Client: The target is a sulfurtransferase TusA family protein from Natrialbaceae, and the binder is a nanobody.

Target sequence: MTDARNPDVTIDSRDASCPGPLIDLIGKVKGLDAGTVVELQPTERNSTTDVPEWLEEAGYDLVDIEERNEYWSIYLEVN

Starting binder sequence: EVQLQASGGGFVQPGGSLRLSCAASGATFDNSAMGWFRQAPGKEREFVSAIFSGLPRPHYYADSVKGRFTISRDNSKNTVYLQMNSLRAEDTATYYCAWIPYGPDPDEESYWGQGTQVTVSS

Structure prediction before any mutation:
Amino acid sequence: MTDARNPDVTIDSRDASCPGPLIDLIGKVKGLDAGTVVELQPTERNSTTDVPEWLEEAGYDLVDIEERNEYWSIYLEVN
Amino acid sequence: EVQLQASGGGFVQPGGSLRLSCAASGATFDNSAMGWFRQAPGKEREFVSAIFSGLPRPHYYADSVKGRFTISRDNSKNTVYLQMNSLRAEDTATYYCAWIPYGPDPDEESYWGQGTQVTVSS
């Protein structure tokens, strides 16, 4: 059941409430090279809808969303 | 150049209300978030509320202000408002408006206003 996406960068937002995970993502992704795979780890279900919506608006690629025991892993690629 | 002018702070008794305004120039709401952070002396800056462009759920609030504060915007004036009701002493802080762009341009930076003081005291 383990998803081995092998991200280049992991952003741990497990103790942040919305919109903290999205703000952390926005701050980190601007400095990353095209092709970088980022994992974001929110604990609130709302992030699993808000982050993909933002990715589409901002033009980044959603790779995958995996539900873990007490958080989600959202994978995206910088293009 | 982006400029953010925050206003509307002041003294108010507990239970009172204030409305903050943040007028932006040189920035647009497209592909960005605008919102409010606050900082009390000796404490770290904390998130209060924000509006995100392009999201189906665009309004966000810190847990400590939910149900008491309401964020809104007026695109014709390029201005974001924070209506603060049921104010408490712990809401005392300098409130900063922020513009946080999130388009793909890596050189586009966030901007912060100079802040407006909110003091809640009996």

Consultant: Every structure and every outcome we discuss is computed from a prediction model, and none has been confirmed by experiment.

Client: The first trial is Ile100Val + Tyr102Glu + Glu108Met, counting residues straight along the chain. All three sit in CDR3, and the starting template has no trustworthy modelled placement on the target, so I can't say what they touch. True or false: these swaps are predicted to cost the binder some of its binding.

Consultant: True, binding is predicted to weaken, and the template stays as it was. The variant has no reliable placement either, so contacts can't explain the drop. Replacing an aromatic Tyr with a charged Glu at 102 may contribute, but the three swaps aren't separated.

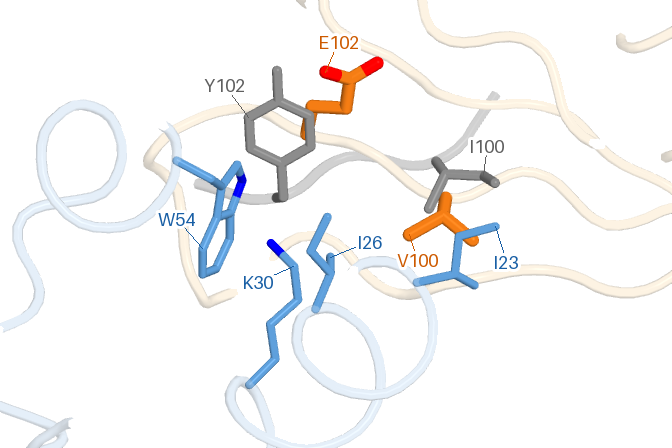
Close-up of Ile100Val + Tyr102Glu, with old side chains in gray, new ones in orange and the target's Ile23, Ile26, Lys30 and Trp54 in blue. Here and below, any dashes link polar atoms that lie close in one sampled model; some don't hold up in repeat predictions, and the text doesn't count them.

Client: Next is Phe52Tyr in CDR2 + Gly103Phe in CDR3. The template's contacts at both positions are still unknown. Is this variant predicted to outperform the template?

Consultant: No, the two are predicted to perform about alike, so neither swap is kept. Phe52Tyr is mild, since it keeps the ring and adds a hydroxyl. With no dependable pose, the effect of a bulky Phe at 103 can't be read.

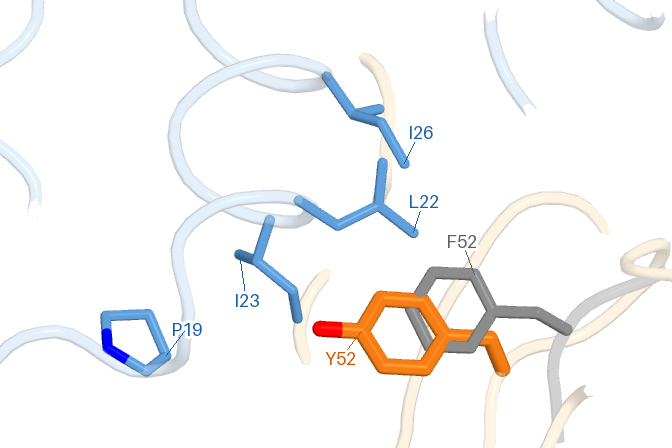
Close-up of Phe52Tyr, with the target's Pro19, Leu22, Ile23 and Ile26 drawn.

Client: Now a single swap, Leu55Asn, in CDR2. Leu55 has no contact I can name yet. Does it affect how the binder is predicted to bind?

Consultant: It seems to: predicted binding weakens, and Leu55 stays. Asn is polar where Leu is greasy, so the likely loss is hydrophobic cover. That is an inference from chemistry alone, because the model still gives no firm contacts. At least the effect belongs to this one swap.

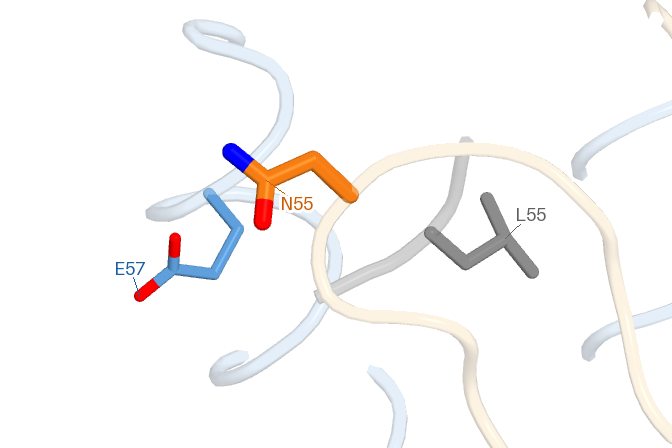
Close-up of Leu55Asn, the old binder laid onto the new pose, with the target's Glu57 drawn.

Client: One position along in CDR2 is Pro56Trp, also alone, and again the old residue's surroundings are unresolved. Tighter or looser predicted binding?

Consultant: Neither, really. The prediction puts it level with the template, which keeps Pro56. Trp is far larger than Pro, yet its bulk brings no predicted gain or penalty, and there is no reliable contact to say why.

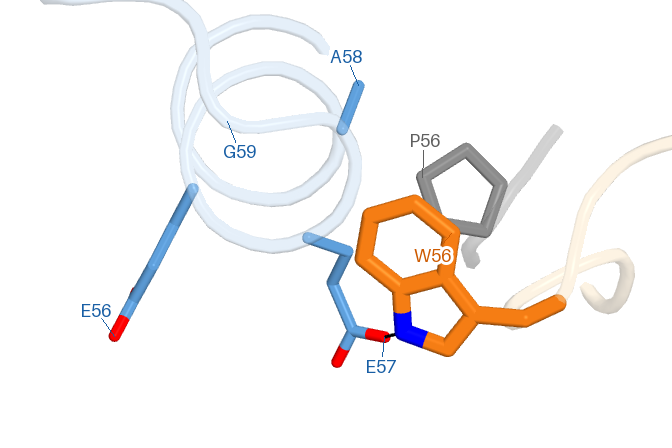
Close-up of Pro56Trp, the old binder laid onto the new pose, with the target's Glu56, Glu57, Ala58 and Gly59 drawn.

Client: The next trial joins two loops: Asn31Tyr in CDR1 + Tyr102Asp in CDR3. Neither old residue has an established partner. How is the pair expected to compare with the template?

Consultant: It probably underperforms the template, which is unchanged. Position 102 again trades an aromatic ring for a negative charge, a plausible cause. Asn31Tyr came along with it, though, so the blame can't be assigned.

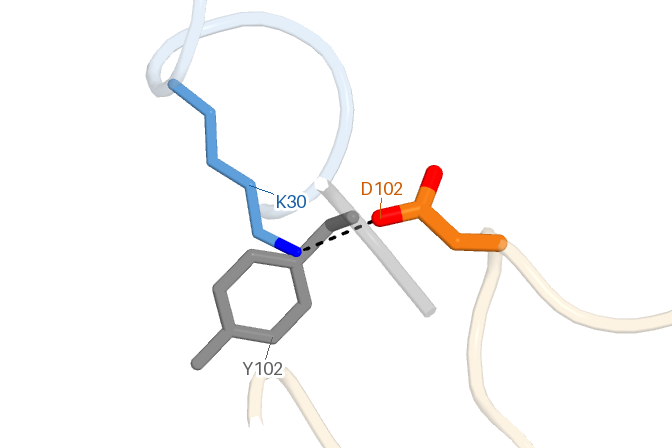
Close-up of Tyr102Asp, the old binder laid onto the new pose, with the target's Lys30 drawn.

Client: Then Pro101Leu in CDR3, on its own, with the contacts of Pro101 still unclear. True or false: it is predicted to cost the binder some binding.

Consultant: False; predicted binding is retained, at about the template's level. Pro101 remains, since there is no gain to carry forward. Leu is greasy like Pro but more flexible, and nothing in the uncertain pose shows whether that matters.

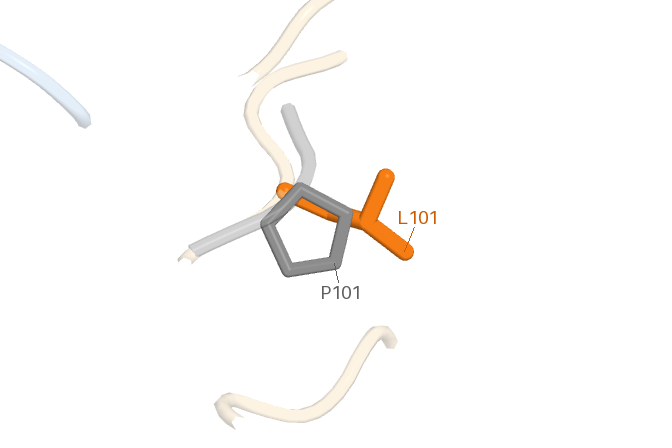
Close-up of Pro101Leu, the old binder laid onto the new pose, with no target residue near enough to be drawn.

Client: Three together now: Phe52Leu + Gly54Arg in CDR2, + Pro101Asn in CDR3. None of the old residues has a contact we can trust. Does this variant outperform the template in the predictions?

Consultant: No, it is predicted to underperform, and all three swaps are dropped. Leu52 is still greasy but lacks the broad ring of Phe, which may reduce the surface it covers. Arg54 and Asn101 could equally be responsible.

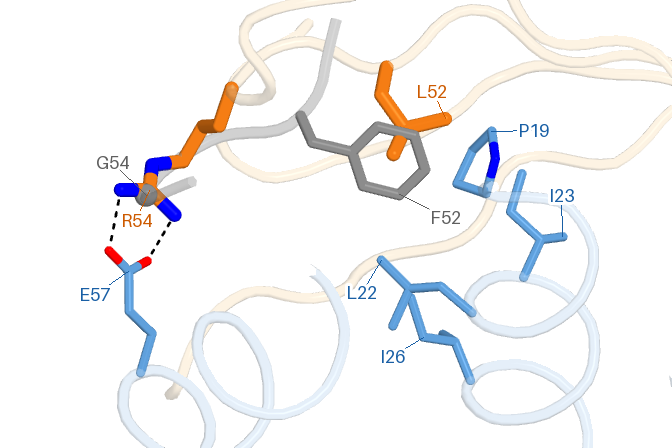
Close-up of Phe52Leu + Gly54Arg, with the target's Pro19, Leu22, Ile23, Ile26 and Glu57 drawn.

Client: Another triple: Pro56Leu + Arg57Lys in CDR2, + Tyr102Ser in CDR3, once more without known contacts beforehand. Does it change the predicted binding?

Consultant: It seems to: binding is predicted to weaken, so the template stands. Arg57Lys keeps the positive charge, whereas Tyr102Ser removes a large aromatic side chain. The latter is the more obvious suspect, but the combination proves nothing about either.

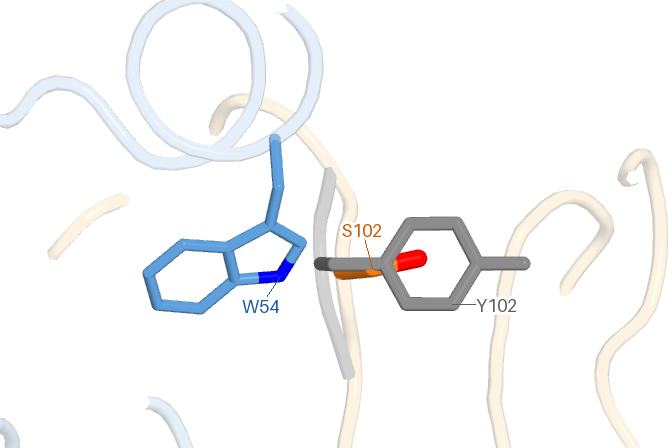
Close-up of Tyr102Ser, the old binder laid onto the new pose, with the target's Trp54 drawn.

Client: Ser110Ile comes next, a single swap near the end of CDR3. Ser110 has no reliable contact in the model. Tighter or looser, as predicted?

Consultant: Tighter, by a plain margin, and Ile110 joins the template. The predicted complex is now dependable enough to read contacts from. Ile110 itself has no lasting contact with the target, so its benefit may be indirect, with a greasy side chain helping to steady the loop.

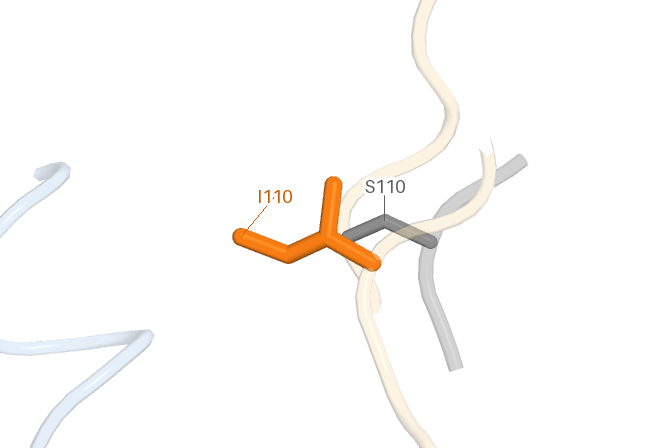
Close-up of Ser110Ile, with no target residue near enough to be drawn.

Client: So contacts can now be named. The next trial is Asn31Pro + Phe52Trp + Leu55Thr. In the template, Asn31 only grazes the target's Glu57, Phe52 rests against Pro19 and Leu22, and Leu55 covers Glu53 and Trp54. How should this variant compare?

Consultant: It probably underperforms the template by a wide margin, and none of it is kept. The reliable placement disappears, so there are no new contacts to report. Thr is smaller and more polar than Leu, which could uncover Trp54, but the other two swaps may share the cost.

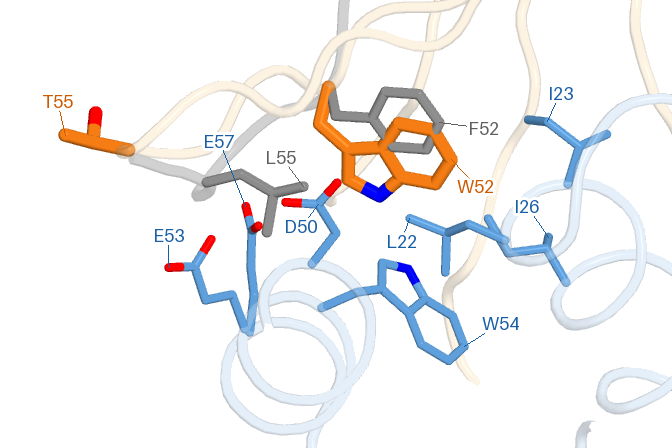
Close-up of Phe52Trp + Leu55Thr, with the target's Leu22, Ile23, Ile26, Asp50, Glu53, Trp54 and Glu57 drawn.

Client: Now Ser53Lys + Arg57Gln in CDR2, + Pro104Phe in CDR3. Ser53 lies lightly near the target's Glu57, and Arg57 forms a salt bridge with Asp50. Pro104 shares a backbone-to-backbone hydrogen bond with Gly31 and leans on the target's Tyr60. True or false: predicted binding suffers.

Consultant: True, it is predicted to weaken, and the template is retained. The model can no longer place the binder dependably. Phe is much bulkier than Pro and may not fit so close to Gly31, though Gln57 also gives up the charge behind the salt bridge. The trial can't rank those losses.

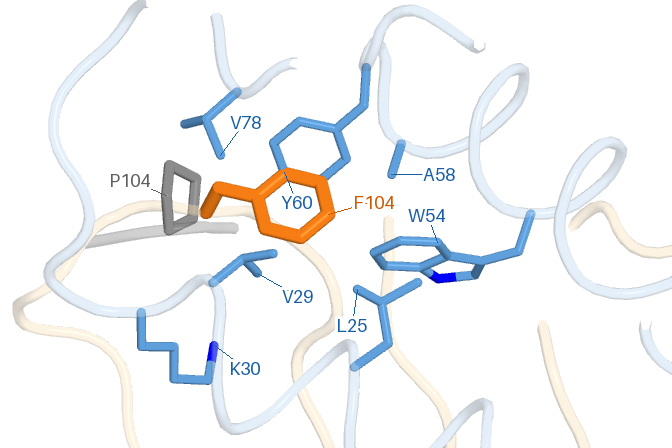
Close-up of Pro104Phe, the variant laid onto the earlier design's pose, with the target's Leu25, Val29, Lys30, Trp54, Ala58, Tyr60 and Val78 drawn.

Client: The next set is Gly54Ser in CDR2, + Tyr102Asn + Pro106Trp in CDR3. Gly54 just reaches Glu57. Tyr102 lies against Ile26, Trp54, Glu57 and Ala58, and Pro106 sits against Gly31. Is the variant predicted to do better than the template?

Consultant: No, it is predicted to do worse, and nothing carries forward. Its placement is unreliable too. Asn has no ring to spread over Ile26 and Trp54, a likely part of the loss, but Trp106 and Ser54 remain possible contributors.

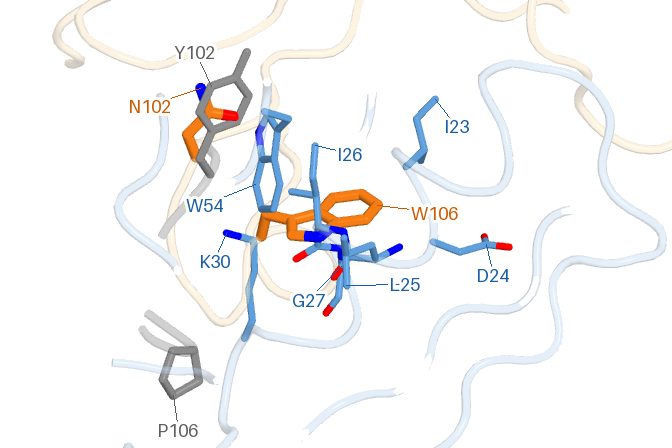
Close-up of Tyr102Asn + Pro106Trp, the variant laid onto the earlier design's pose, with the target's Ile23, Asp24, Leu25, Ile26, Gly27, Lys30 and Trp54 drawn.

Client: Then Pro56Ala in CDR2, + Glu109Tyr + Ile110Ala in CDR3. Pro56 rests on Glu53, while Glu109 and Ile110 have no lasting contact with the target. Does this alter predicted binding?

Consultant: It seems to: predicted binding improves plainly, and all three swaps enter the template. Ala56 makes a backbone hydrogen bond to Glu53, Tyr109 comes lightly near Lys30, and Ala110 still touches nothing lasting. Elsewhere, Asn31 gains a hydrogen bond to the backbone of Glu57, while Ile100 loses Ile26 and Pro104 loses Tyr60. Ala is less rigid than Pro, which may help the new bond at 56, but the gain belongs to the trio.

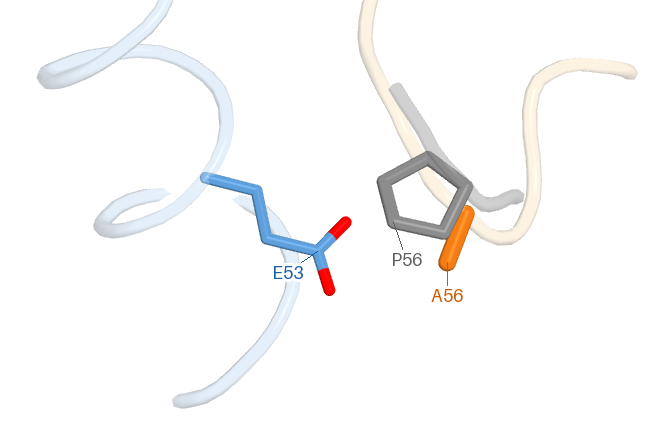
Close-up of Pro56Ala, with the target's Glu53 drawn.

Client: On that template, the trial is Ser53Gln + Gly103Pro + Pro106Asp. Ser53 skims Glu57, Gly103 makes a backbone hydrogen bond to Lys30, and Pro106 sits against Gly31. Tighter or looser in the prediction?

Consultant: Looser, by a large margin, so the template is unchanged. Gln53 finds no lasting partner, and Pro103 only brushes Ala58 and Tyr60. Asp106 does gain a backbone hydrogen bond to Lys30, but Pro101 loses its own, Tyr102 leaves Ile26, and Pro104 loses its bond with Gly31. A rigid Pro at 103 may disturb the loop's backbone, though the swaps aren't separated.

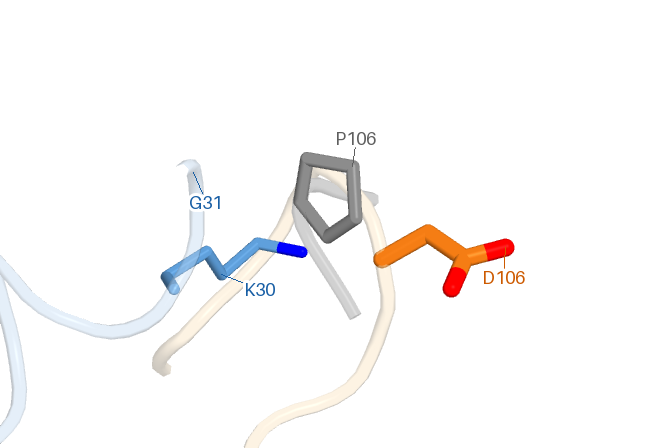
Close-up of Pro106Asp, with the target's Lys30 and Gly31 drawn.

Client: Next, Phe52Asn in CDR2 + Tyr102Trp in CDR3. Phe52 covers Pro19, Leu22, Ile23 and Ile26, and Tyr102 lies against Ile26, Trp54, Glu57 and Ala58. What is the expected effect relative to the template?

Consultant: It probably falls far below the template, which keeps both old residues. The dependable pose is lost. Asn is small and polar, a poor match for the greasy patch under Phe52. Trp102 stays aromatic but is larger, and its share of the damage is unknown.

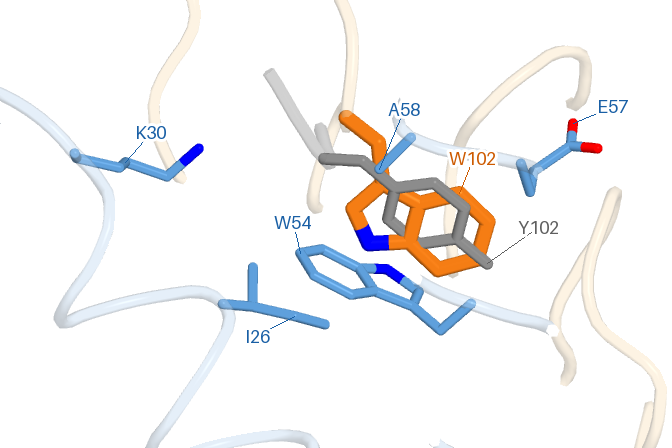
Close-up of Tyr102Trp, the variant laid onto the earlier design's pose, with the target's Ile26, Lys30, Trp54, Glu57 and Ala58 drawn.

Client: A single CDR1 swap follows: Asn31Ile. The side chain of Asn31 hydrogen-bonds to Glu57, both to its backbone and to its side chain. True or false: losing Asn is predicted to weaken binding.

Consultant: True, predicted binding drops, and Asn31 stays for now. Ile31 merely skirts Glu57 and Ala58. The likely reason is simple: a greasy Ile side chain can't form the hydrogen bonds that Asn made.

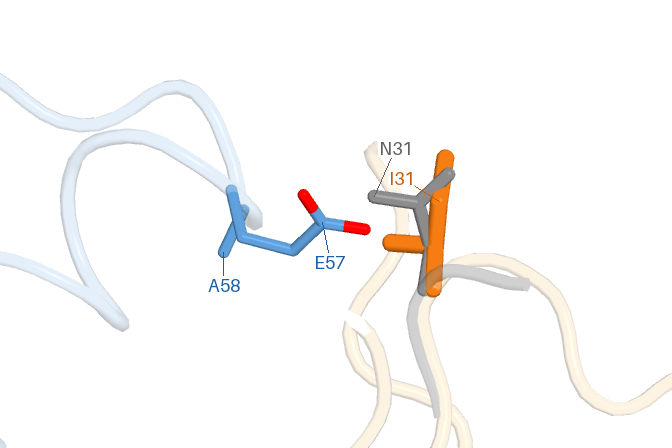
Close-up of Asn31Ile, with the target's Glu57 and Ala58 drawn.

Client: The same swap returns with a partner: Asn31Ile + Ala110Ile. Asn31 still has its hydrogen bonds to Glu57, and Ala110 has no lasting contact. Is the pair predicted to outperform the template?

Consultant: Yes, by a large margin, and both swaps are carried forward. Ile31 now rests firmly on Glu57, and Ile110 lightly meets Ile23. Ile100 reaches Ile23 and Ile26, and the side chain of Tyr109 hydrogen-bonds to the backbone of Ile23. In exchange, Phe52 leaves Ile26 and Arg57 loses its salt bridge with Asp50. Since Asn31Ile alone did worse, its value seems to depend on Ile110, whose greasy bulk may steady CDR3. Ala110Ile hasn't been tested alone on this template.

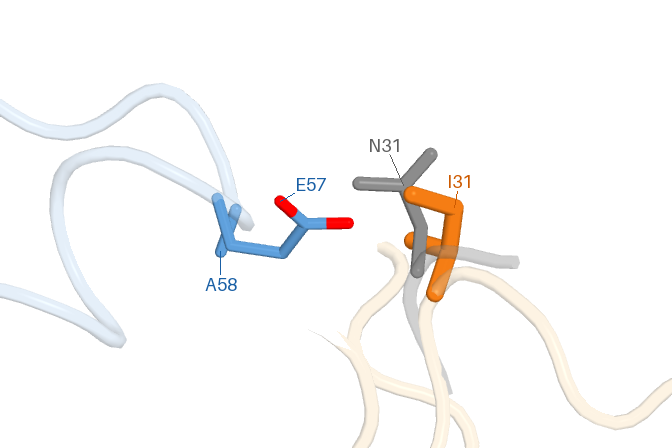
Close-up of Asn31Ile in the paired variant, with the target's Glu57 and Ala58 drawn.

Client: On the updated template, the trial is Phe52Met + Tyr102Phe + Tyr109His. Phe52 covers Pro19, Leu22 and Ile23. Tyr102 lies on Ile26, Trp54 and Glu57. Tyr109 rests on Ile23 and Gly27 as well as bonding to the Ile23 backbone. Does the set affect predicted binding?

Consultant: It seems to: binding is predicted to weaken greatly, and the template holds. The whole pose shifts. Met52 covers Leu22, Ile23 and Ile26, and Phe102 keeps Ile26 and Trp54 while trading Glu57 for Ala58. His109 only approaches Lys30. Arg57 regains its salt bridge with Asp50, but Ile100 leaves Ile23 and Pro104 loses its bond with Gly31. The smaller, more polar His may hold Ile23 less well, though three swaps moved at once.

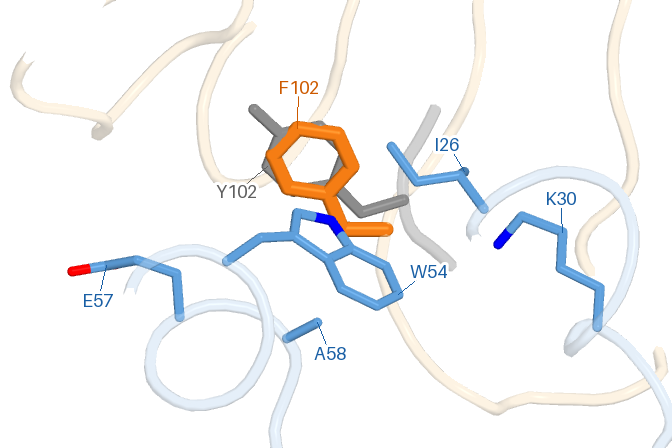
Close-up of Tyr102Phe, with the target's Ile26, Lys30, Trp54, Glu57 and Ala58 drawn.

Client: And Pro101Gly + Pro106Ser, both in CDR3? Pro101 makes a backbone hydrogen bond to Lys30, and Pro106 sits against Gly31. Tighter or looser, by prediction?

Consultant: Looser, and by a lot, so both prolines stay. Gly101 just grazes Ile26, and Ser106 has no lasting contact. Leu55 leaves Asp50, Tyr102 leaves Glu57, and Pro104 loses its bond with Gly31. Gly is more flexible than Pro, so the loop may hold its shape less well, but Ser106 could also matter.

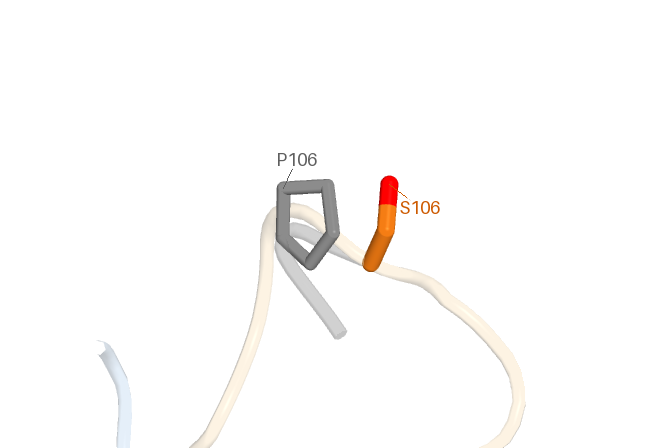
Close-up of Pro106Ser, the old binder laid onto the new pose, with no target residue near enough to be drawn.

Client: Which design is the overall best, then?

Consultant: The template set by Asn31Ile + Ala110Ile. Against the starting binder it carries Asn31Ile, Pro56Ala, Glu109Tyr and Ser110Ile, and it is predicted to bind far better.

Final binder sequence: EVQLQASGGGFVQPGGSLRLSCAASGATFDISAMGWFRQAPGKEREFVSAIFSGLARPHYYADSVKGRFTISRDNSKNTVYLQMNSLRAEDTATYYCAWIPYGPDPDEYIYWGQGTQVTVSS

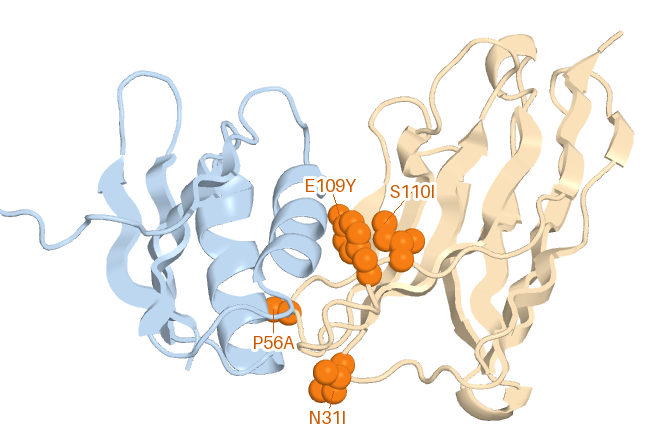
The whole final complex, with the target in pale blue, the binder in pale orange and the side chains that differ from the start as orange spheres.

Client: What does this target want from a binder?

Consultant: The predictions favor greasy cover over the target's Pro19, Leu22, Ile23 and Ile26. Phe52 and Ile100 supply it, helped by Phe47 in the framework. Avoid a small polar residue at 52; Asn there went with a large predicted loss, though alongside Tyr102Trp.

Next to that patch, Trp54 favors Leu55 and Tyr102. Asn at 55 was harmful by itself. At 102, every replacement tried came in a losing combination, so keeping Tyr is the cautious choice, not a proven need.

The Lys30-Gly31 stretch is held largely by the CDR3 backbone, at 101, 103, 104 and 108, with Pro106 resting on Gly31. Here loop shape probably matters more than side-chain charge. Pro101Leu alone was neutral before the pose was reliable, but Gly101 with Ser106, and Pro103 in its trio, went with large losses.

At 109, Tyr suits Ile23 and Gly27. At 110, Ile helped alone in place of Ser, and its return accompanied the largest gain, despite few contacts of its own. Ile31 is favored only with Ile110 in place; without it, Asn31 was better.

Finally, the acidic residues Asp50, Glu53 and Glu57 don't seem to demand a positive charge. The best design lacks the Arg57 salt bridge, and meets them through Ile31, Leu55, the backbone of Ala56 and the binder's own Tyr60.